# Exploring nanobody substitutions against a DUF3148 protein

The target is a DUF3148 domain-containing protein from Cyanobacteriota.

Target sequence: MSQSERIRVGDRVKILQPDYVAERMGVVVSPEELPGGQTTGRWIIQVDAEDILLSLTPQEFEVLS

Starting nanobody, numbered sequentially along the chain: QWQLVESGGGLVQAGGSLRLSCTASGFDGDIYASGWYRQTAGNEREWVAWIIRSGTTLYADSVKGRFTISRDNAKNTVYLQMNSLKPEDTAVYYCAAFAREYDSHVFYRYWGQGTPVTVSS

This is the structural model for those sequences.
């Protein structure tokens, strides 16, 4: 199934990279957008129990079912 | 050192309105999202509203239809218009922003000092 591109706002994720947050859980907040509105192909992830957002590629996290 | 500065809090009767402001002062970087949280004594801060880079707005269910978040990029300021206020809206309201240094893929959440809002019955 080639559905890995179907990342949705609100999806629960496991973070794979970078190493200092690897294996942490999070939630998809939005696709990343430049100031002009163009998306970057990256996703903004809020890391559970942390005051951070990460800009990650689809290869840097795994959507949980 | 940069900071978020809130203003506009105060005492208001139920059914009334207040407009909160939050200005990012001295920041040389990138803010992806900003918004408002609120906190009552003995509880964790509760998310109220976000505005993200695209201009998309998001609201907690408890405030939808009554509160409106907006942004003035020329003034580096975010507003929360609070209408139809209820006593349960009484809280300290904190501005928050997720911001990064240039080229980082990590945005950190920064807090203002808070502005108290009291809604009397």
């Amino acid at each position: 199934m080639s559905q890995s591109e179907r990342i949705r706002v609100g999806d629960r994720v496991k973070i794979l990279q970078p190493d200092y947050v690897a294996e942490r859980m999070g939630v998809v907040v939005s696709p990343e957008e430049l100031p002009g509105g163009q998306t970057t192909g990256r996703w903004i992830i809020q890391v559970d129990a942390e005051d951070i957002l990460l800009s990650l590629t689809p290869q840097e996290f795994e959507v949980l079912s | 050192q940069w900071q978020l500065v809130e203003s506009g809090g105060g005492l208001v009767q139920a059914g009334g309105s207040l407009r909160l402001s939050c200005t990012a002062s001295g920041f040389d970087g990138d803010i992806y999202a900003s918004g408002w949280y609120r906190q009552t004594a003995g509880n964790e801060r509760e998310w109220v509203a976000w505005i993200i880079r695209s201009g998309t707005t998001l609201y907690a269910d408890s405030v939808k239809g009554r509160f409106t978040i907006s942004r003035d990029n020329a003034k580096n300021t975010v507003y929360l218009q609070m209408n139809s206020l209820k006593p349960e809206d009484t809280a300290v309201y904190y501005c928050a922003a997720f911001a990064r240094e240039y080229d980082s893929h990590v945005f950190y959440r920064y807090w203002g000092q808070g502005t108290p809002v009291t809604v009397s019955s």

Every structure and binding effect described here is computed, not measured.

## Step 1: leucine in place of Val106

In the nanobody's CDR3 loop, Val106 rests against target Ile52 and Leu54. What does the larger leucine do here?

Result: Predicted binding is sharply reduced, so the starting design remains the reference, the best design so far. No reliable pose emerges, perhaps because leucine's longer reach fits poorly against this patch.

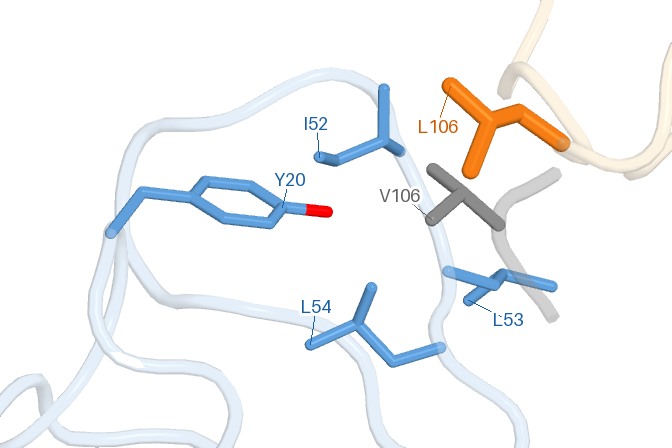
Leucine in place of Val106, with the old side chain gray, the new one orange and target Tyr20, Ile52, Leu53 and Leu54 blue. In every panel, a dashed line is a polar contact in that particular model; a bond that most other predictions lack is treated as absent in the text.

## Step 2: tyrosine in place of His105

His105 of CDR3 touches target Arg42 and Ser55, and its backbone hydrogen-bonds to that of Ser55. How does tyrosine compare?

Result: The substitution is predicted to diminish binding and is dropped. The modelled complex is too uncertain to show why.

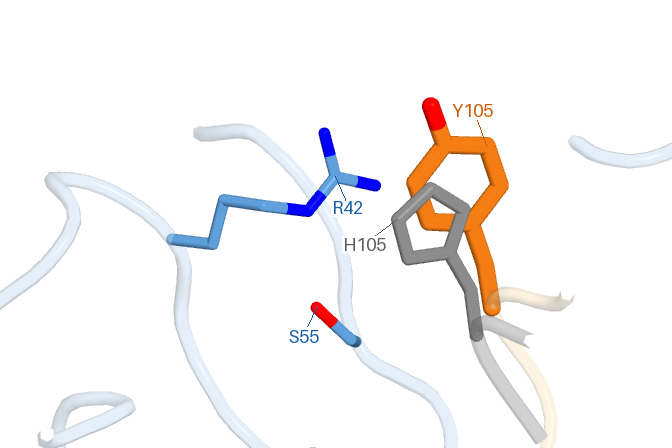
Tyrosine in place of His105, beside target Arg42 and Ser55.

## Step 3: arginine in place of Ser54

In CDR2, Ser54 hydrogen-bonds to target Glu33. What happens when a positively charged arginine faces that acid?

Result: Predicted binding is reduced, and serine stays. Arginine does lie against Glu33 and form a salt bridge, so the contacts alone don't explain the loss. Immobilizing a long side chain and stripping away its water may cost more than the bridge returns.

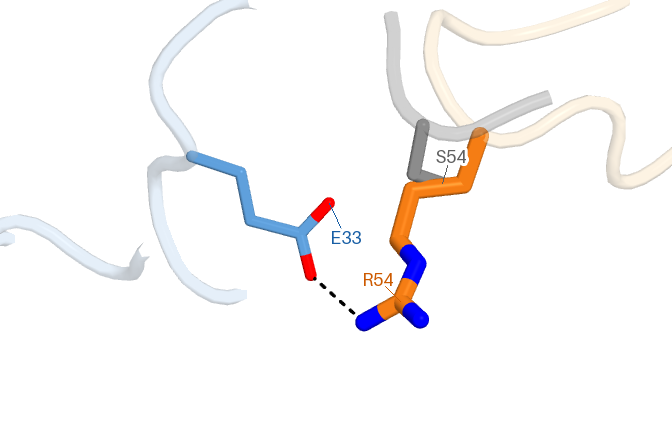
Arginine in place of Ser54, with target Glu33.

## Step 4: arginine in place of Phe107

Phe107 of CDR3 leans on Leu53 in a target strand, and their backbones share a hydrogen bond. How does arginine fare here?

Result: It is predicted to diminish binding greatly and is discarded. The variant has no dependable pose; a charged group is probably a poor partner for the target's oily leucine.

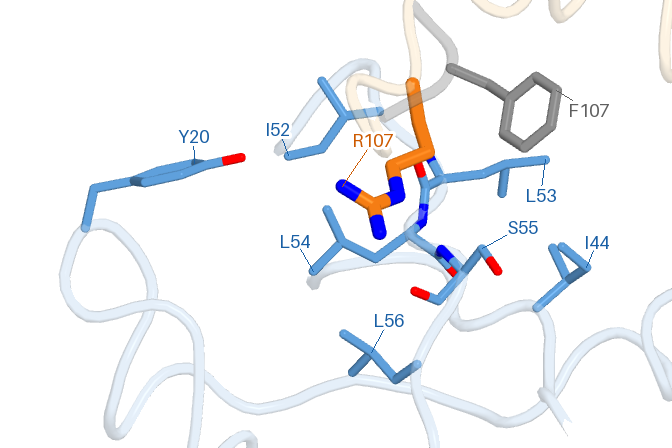
Arginine in place of Phe107, overlaid on the reference pose near target Ile44, Leu53 and Ser55.

## Step 5: phenylalanine in place of Tyr108

Next along CDR3, Tyr108 contacts target Ile52. What is the effect of phenylalanine, the same ring without the hydroxyl?

Result: Tyrosine stays, as predicted binding is reduced. The hydroxyl seems to contribute, but the pose is too doubtful to reveal how.

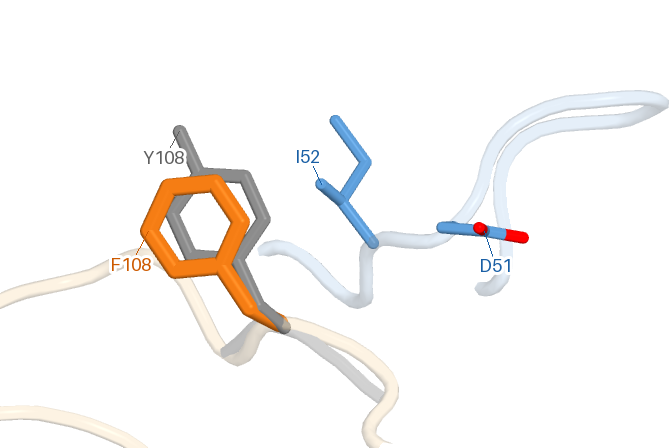
Phenylalanine in place of Tyr108, near target Asp51 and Ile52.

## Step 6: lysine in place of Arg53, arginine in place of Phe107

Arg53 of CDR2 hydrogen-bonds to the backbone of target Glu33, while the binder's Phe107 pairs with target Leu53. What comes of lysine at 53 with arginine at 107?

Result: Predicted binding is greatly reduced, and neither is kept. No clear pose is found. Arginine at 107 does similar damage alone, so it could account for the loss, leaving lysine's effect unknown.

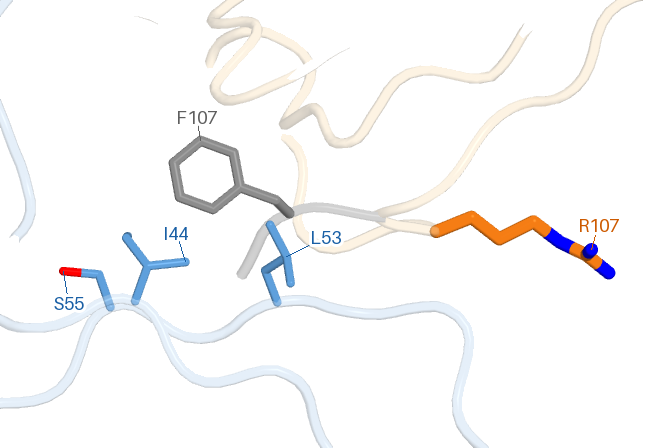
Arginine in place of Phe107, overlaid on the reference pose with target Ile44, Leu53 and Ser55.

## Step 7: tyrosine in place of Arg109

Arg109 of CDR3 lies against target Asp51, forming a salt bridge and a hydrogen bond between backbones. What does a neutral, aromatic tyrosine change?

Result: The swap is predicted to diminish binding steeply, so arginine remains. Losing the charge pairing is a plausible cause, though there is no trustworthy pose to confirm it.

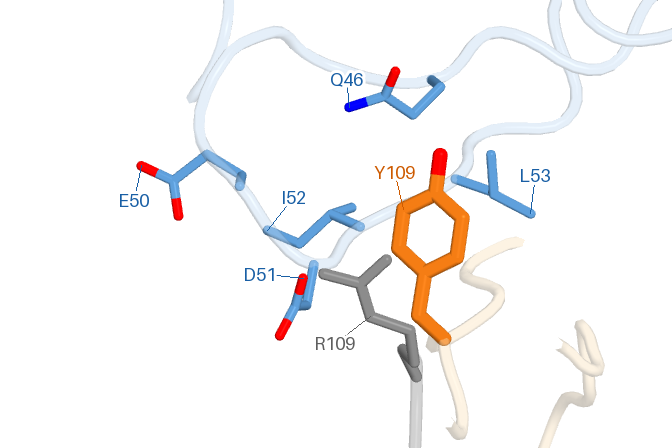
Tyrosine in place of Arg109, near target Gln46, Glu50 and Asp51.

## Step 8: leucine in place of Ile52, threonine in place of Arg53

In CDR2, the binder's Ile52 grazes target Ser30, and its Arg53 bonds to the backbone of target Glu33. How do leucine at 52 and threonine at 53 perform?

Result: Predicted binding is improved, and this variant becomes the reference. Leucine brushes target Ser30 and Glu33, while threonine skims target Glu33, Leu34 and Pro35. Nearby, the binder's Trp50 now meets target Val29. Since the new residues touch so lightly, the gain may come from CDR2 settling differently; neither substitution can take the credit alone.

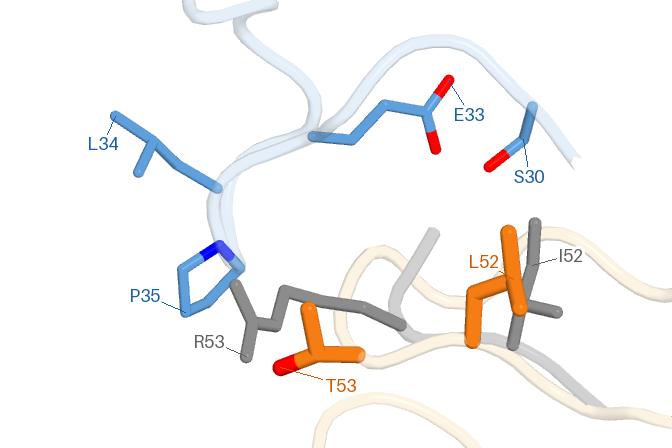
Leucine in place of Ile52 and threonine in place of Arg53, with target Ser30, Glu33, Leu34 and Pro35.

## Step 9: serine in place of Tyr32, leucine in place of Phe107

Tyr32 of CDR1 contacts target Glu32 and Ile44 and hydrogen-bonds to the target backbone at Glu33. The binder's Phe107 sits on target Leu53. What if these rings give way to serine and leucine, respectively?

Result: Together they are predicted to diminish binding severely, and both are dropped. The pose is unresolved. Smaller side chains may leave the target's hydrophobic strand surface poorly covered.

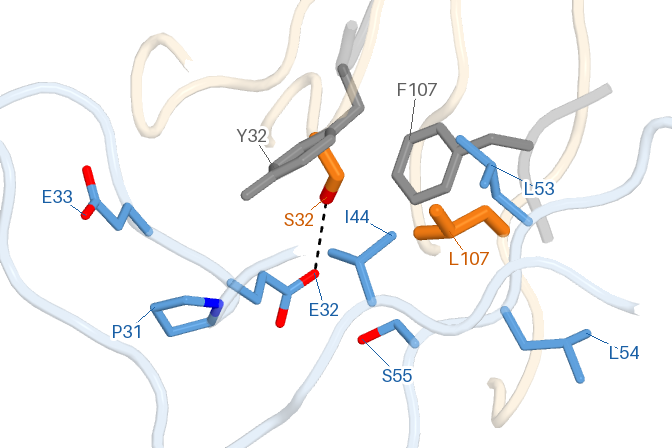
Serine in place of Tyr32 and leucine in place of Phe107, near target Glu32, Glu33, Ile44 and Leu53.

## Step 10: tryptophan in place of Ala33, lysine in place of Thr53

Ala33 of CDR1 only just reaches target Leu53, and Thr53 of CDR2 skims the target loop from Glu33 to Pro35. What follows from tryptophan at 33 and lysine at 53?

Result: The reference holds, because predicted binding is much reduced. The complex cannot be modelled with confidence. Tryptophan may crowd a site suited to alanine, although lysine could also contribute.

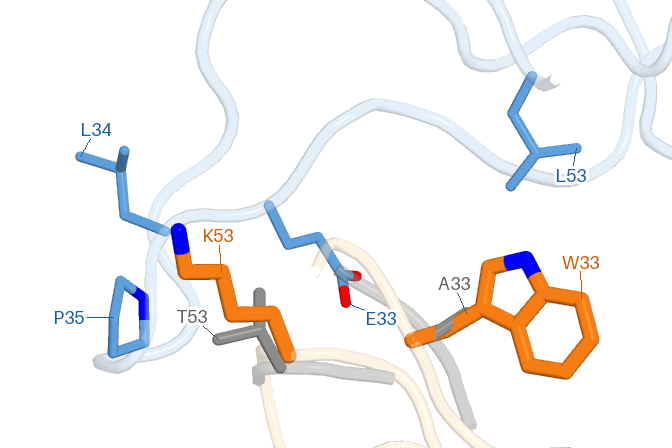
Tryptophan in place of Ala33 and lysine in place of Thr53, overlaid on the reference pose with target Glu33, Pro35 and Leu53.

## Step 11: methionine in place of Thr53, tyrosine in place of Ser54

The binder's Thr53 lightly touches that same loop, where its neighbour Ser54 contacts and hydrogen-bonds to target Glu33. How does the loop receive methionine at 53 and tyrosine at 54?

Result: Predicted binding is strongly reduced, and the pair is set aside. No convincing pose appears. As arginine at 54 also loses ground, that position may prefer a small residue, but methionine's share is unknown.

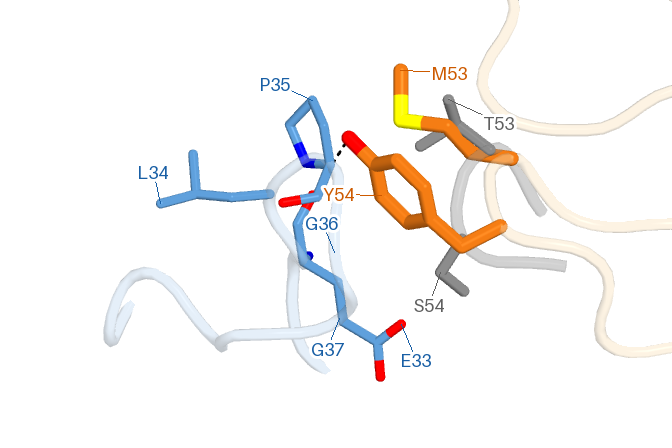
Methionine in place of Thr53 and tyrosine in place of Ser54, along target Glu33 to Gly37.

## Step 12: methionine in place of Tyr32, isoleucine in place of Thr53

The binder's Tyr32 touches target Glu32 and Ile44 and bonds to the Glu33 backbone, while its Thr53 hardly meets the target loop. What about methionine at 32 and isoleucine at 53?

Result: The pair is predicted to boost binding greatly, and both enter the reference. Methionine merely grazes target Glu33, while isoleucine rests on target Pro35, whose nonpolar ring suits a hydrocarbon side chain.

Elsewhere, framework Trp47 meets target Val9, binder Trp50 hydrogen-bonds to the backbone of target Val29, and binder Leu52 presses on target Glu33. In CDR3, Phe98 and Val106 ease away from target Ile52, and Val106 from target Leu54 too. The gain may reflect this broader shift toward CDR2 and the framework, and cannot be assigned to either substitution.

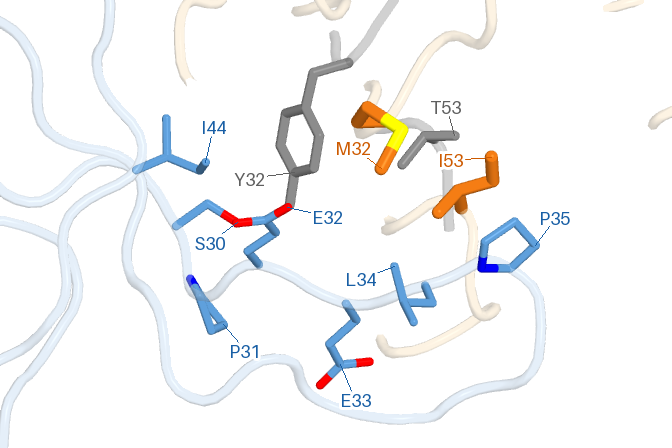
Methionine in place of Tyr32 and isoleucine in place of Thr53, with target Glu32, Glu33, Pro35 and Ile44.

## Step 13: tyrosine in place of His105, isoleucine in place of Val106

In CDR3, His105 contacts target Arg42 and pairs with Ser55, while Val106 now brushes target Ile52, Leu53 and Leu54. What do tyrosine at 105 and isoleucine at 106 bring?

Result: Predicted binding is heavily reduced, so neither carries forward. Tyrosine preserves histidine's contacts, and isoleucine reaches target Tyr20, Ile52 and Leu54. The binder's Met32 and Phe98 gain packing too, but its Trp47, Trp50 and Leu52 lose the contacts acquired in step 12. A bulkier CDR3 may tip the nanobody out of that arrangement.

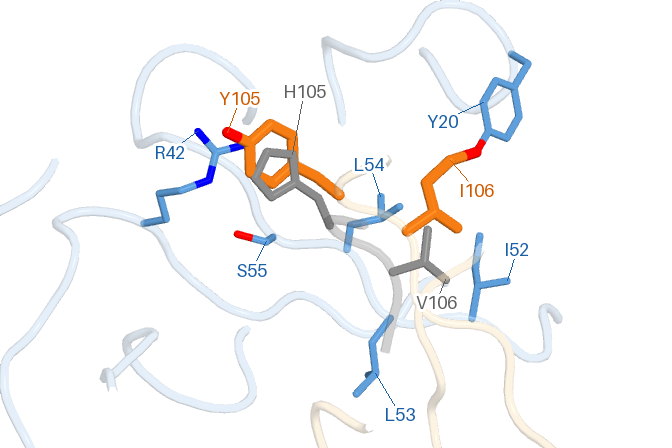
Tyrosine in place of His105 and isoleucine in place of Val106, near target Tyr20, Arg42, Ile52, Leu54 and Ser55.

## Step 14: tyrosine in place of Phe107

The binder's Phe107 now covers target Ile44, Leu53 and Ser55, retaining its backbone bond to Leu53. What difference does tyrosine's hydroxyl make?

Result: It is predicted to diminish binding, and phenylalanine stays. Tyrosine keeps those contacts and hydrogen-bonds to target Glu32, but the binder's Arg100 loses its salt bridge to that residue. CDR2 also shifts, gaining backbone bonds to target Glu33 while losing the bond from Thr56. The hydroxyl may displace a more valuable interaction than it supplies.

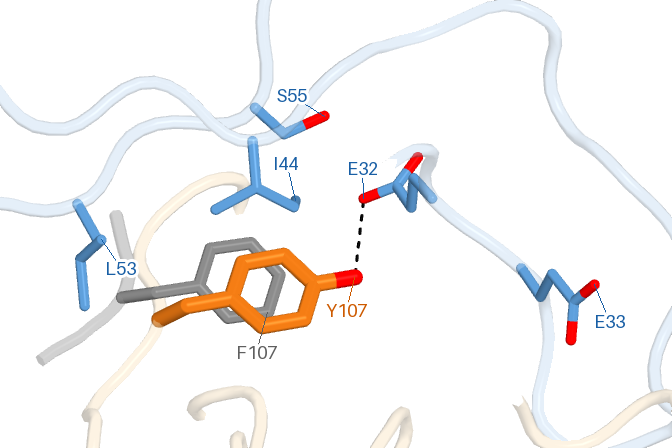
Tyrosine in place of Phe107, among target Glu32, Ile44, Leu53 and Ser55.

## Step 15: histidine in place of Leu52

Leu52 of CDR2 lies against target Glu33. How does histidine's polar ring behave there?

Result: Leucine is retained, since predicted binding is drastically reduced. The pose is uncertain, but with isoleucine and leucine both accommodated, the position seems to prefer an aliphatic side chain.

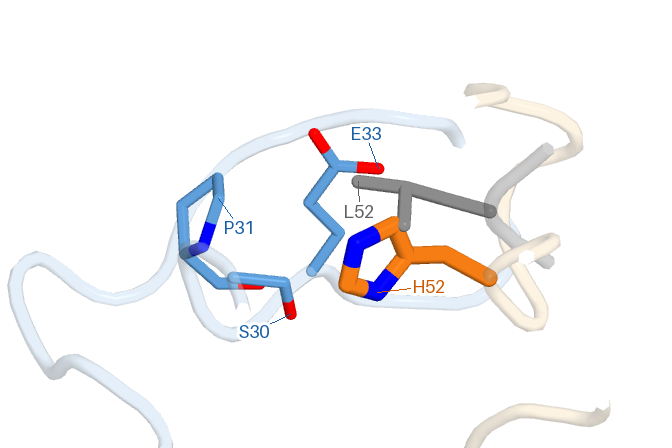
Histidine in place of Leu52, beside target Ser30, Pro31 and Glu33.

## Step 16: lysine in place of Thr56

Thr56 of CDR2 touches target Glu33 and hydrogen-bonds to it. What happens with a positively charged lysine?

Result: Predicted binding is reduced, leaving the reference as it is. Lysine makes only glancing contact with Glu33 and forms no salt bridge. The binder's Tyr108 and Arg109 also lose contacts with target Asp51. As at position 54, a short hydroxyl side chain appears to serve better than a long, charged one.

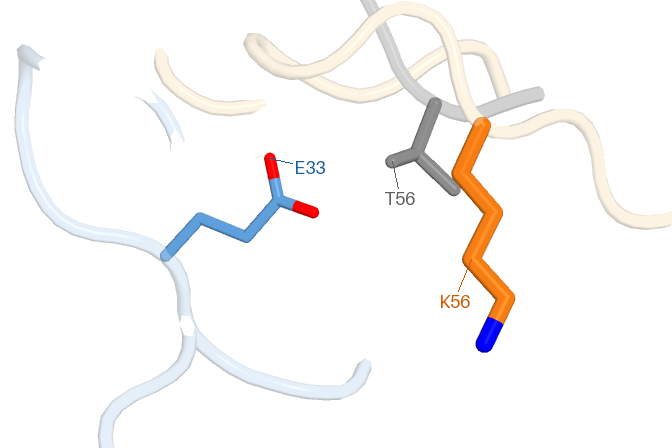
Lysine in place of Thr56, with target Glu33.

## Step 17: isoleucine in place of Phe98

Near the start of CDR3, Phe98 contacts target Val29, Ser30, Ile44 and Leu53. How does the smaller, branched isoleucine compare?

Result: The substitution is predicted to boost binding and joins the reference. Isoleucine keeps only the packing against Val29, but the binder's Met32 now settles onto target Glu32, Glu33 and Ile44. Some contacts from binder Trp50, Ser54 and Thr56 are lost. Less bulk at 98 may let CDR1 sit closer to the target.

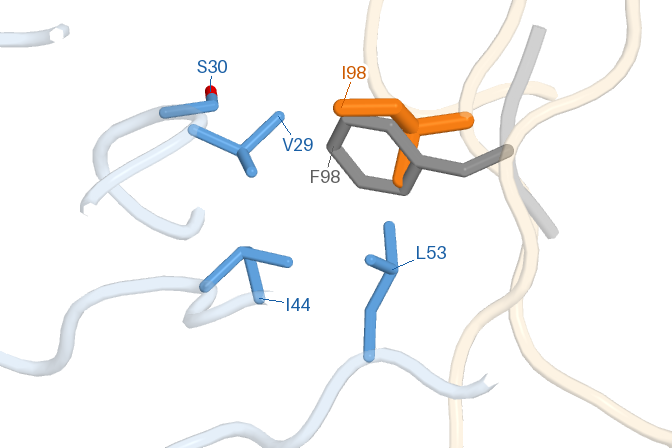
Isoleucine in place of Phe98, near target Val29, Ser30, Ile44 and Leu53.

## Step 18: isoleucine in place of Ala33, leucine in place of Val106

The binder's Ala33 grazes target Ser30, and its Val106 skims target Ile52, Leu53 and Leu54. What is the effect of isoleucine at 33 with leucine at 106?

Result: Predicted binding is reduced, and both are left out. Neither new side chain makes more than light contact, and the binder's Met32 loses its packing against target Glu32 and Ile44. Extra bulk at either site may disturb the fit of CDR1.

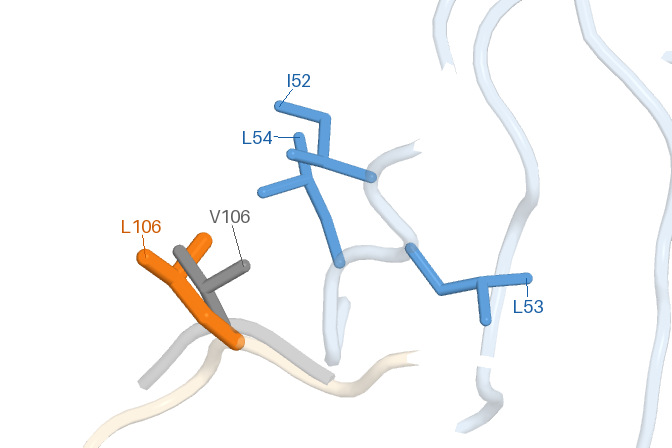
Leucine in place of Val106, beside target Ile52, Leu53 and Leu54.

## What this target wants from a binder

The best design is the reference from step 17, with predicted binding greatly improved over the start. It carries methionine in place of Tyr32, leucine in place of Ile52, and isoleucine in place of both Arg53 and Phe98.

Final sequence: QWQLVESGGGLVQAGGSLRLSCTASGFDGDIMASGWYRQTAGNEREWVAWILISGTTLYADSVKGRFTISRDNAKNTVYLQMNSLKPEDTAVYYCAAIAREYDSHVFYRYWGQGTPVTVSS

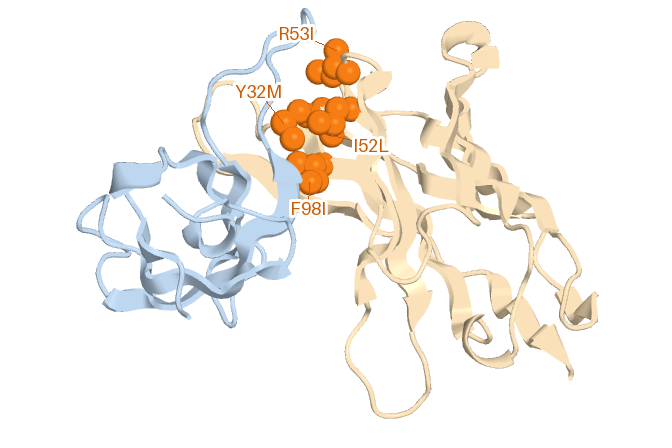
The final complex, with the target pale blue, the binder pale orange and the side chains that differ from the start as orange spheres.

In this confidently modelled interface, the predictions favor nonpolar side chains around the target stretch from Val29 to Gly37. On the binder, Ile98 meets target Val29, Leu52 meets target Pro31 and Glu33, Ile53 meets target Pro35 and Gly37, and Met32 spans target Glu32, Glu33 and Ile44. The binder's small Ser54 and its CDR2 backbone hydrogen-bond to target Glu33, while its Trp50 bonds to the backbone of target Val29. Framework Trp47 rests on target Val9, and framework Asp61 forms a salt bridge with target Arg8.

In CDR3, they favor phenylalanine at 107, covering target Ile44 and Leu53 and pairing with the latter's backbone, and tyrosine at 108 against target Asp51 and Ile52. Arginine is preferred to tyrosine at 109, where it bridges to target Asp51 at the start and bonds to target Gln46 in the final design.

The predictions argue against long, positive side chains at binder positions 54 and 56, despite the nearby acid, and against more polar ones at 52 and 107. Added bulk at binder positions 105 and 106 is also disfavored, as it may be at 33, which changes only alongside other substitutions.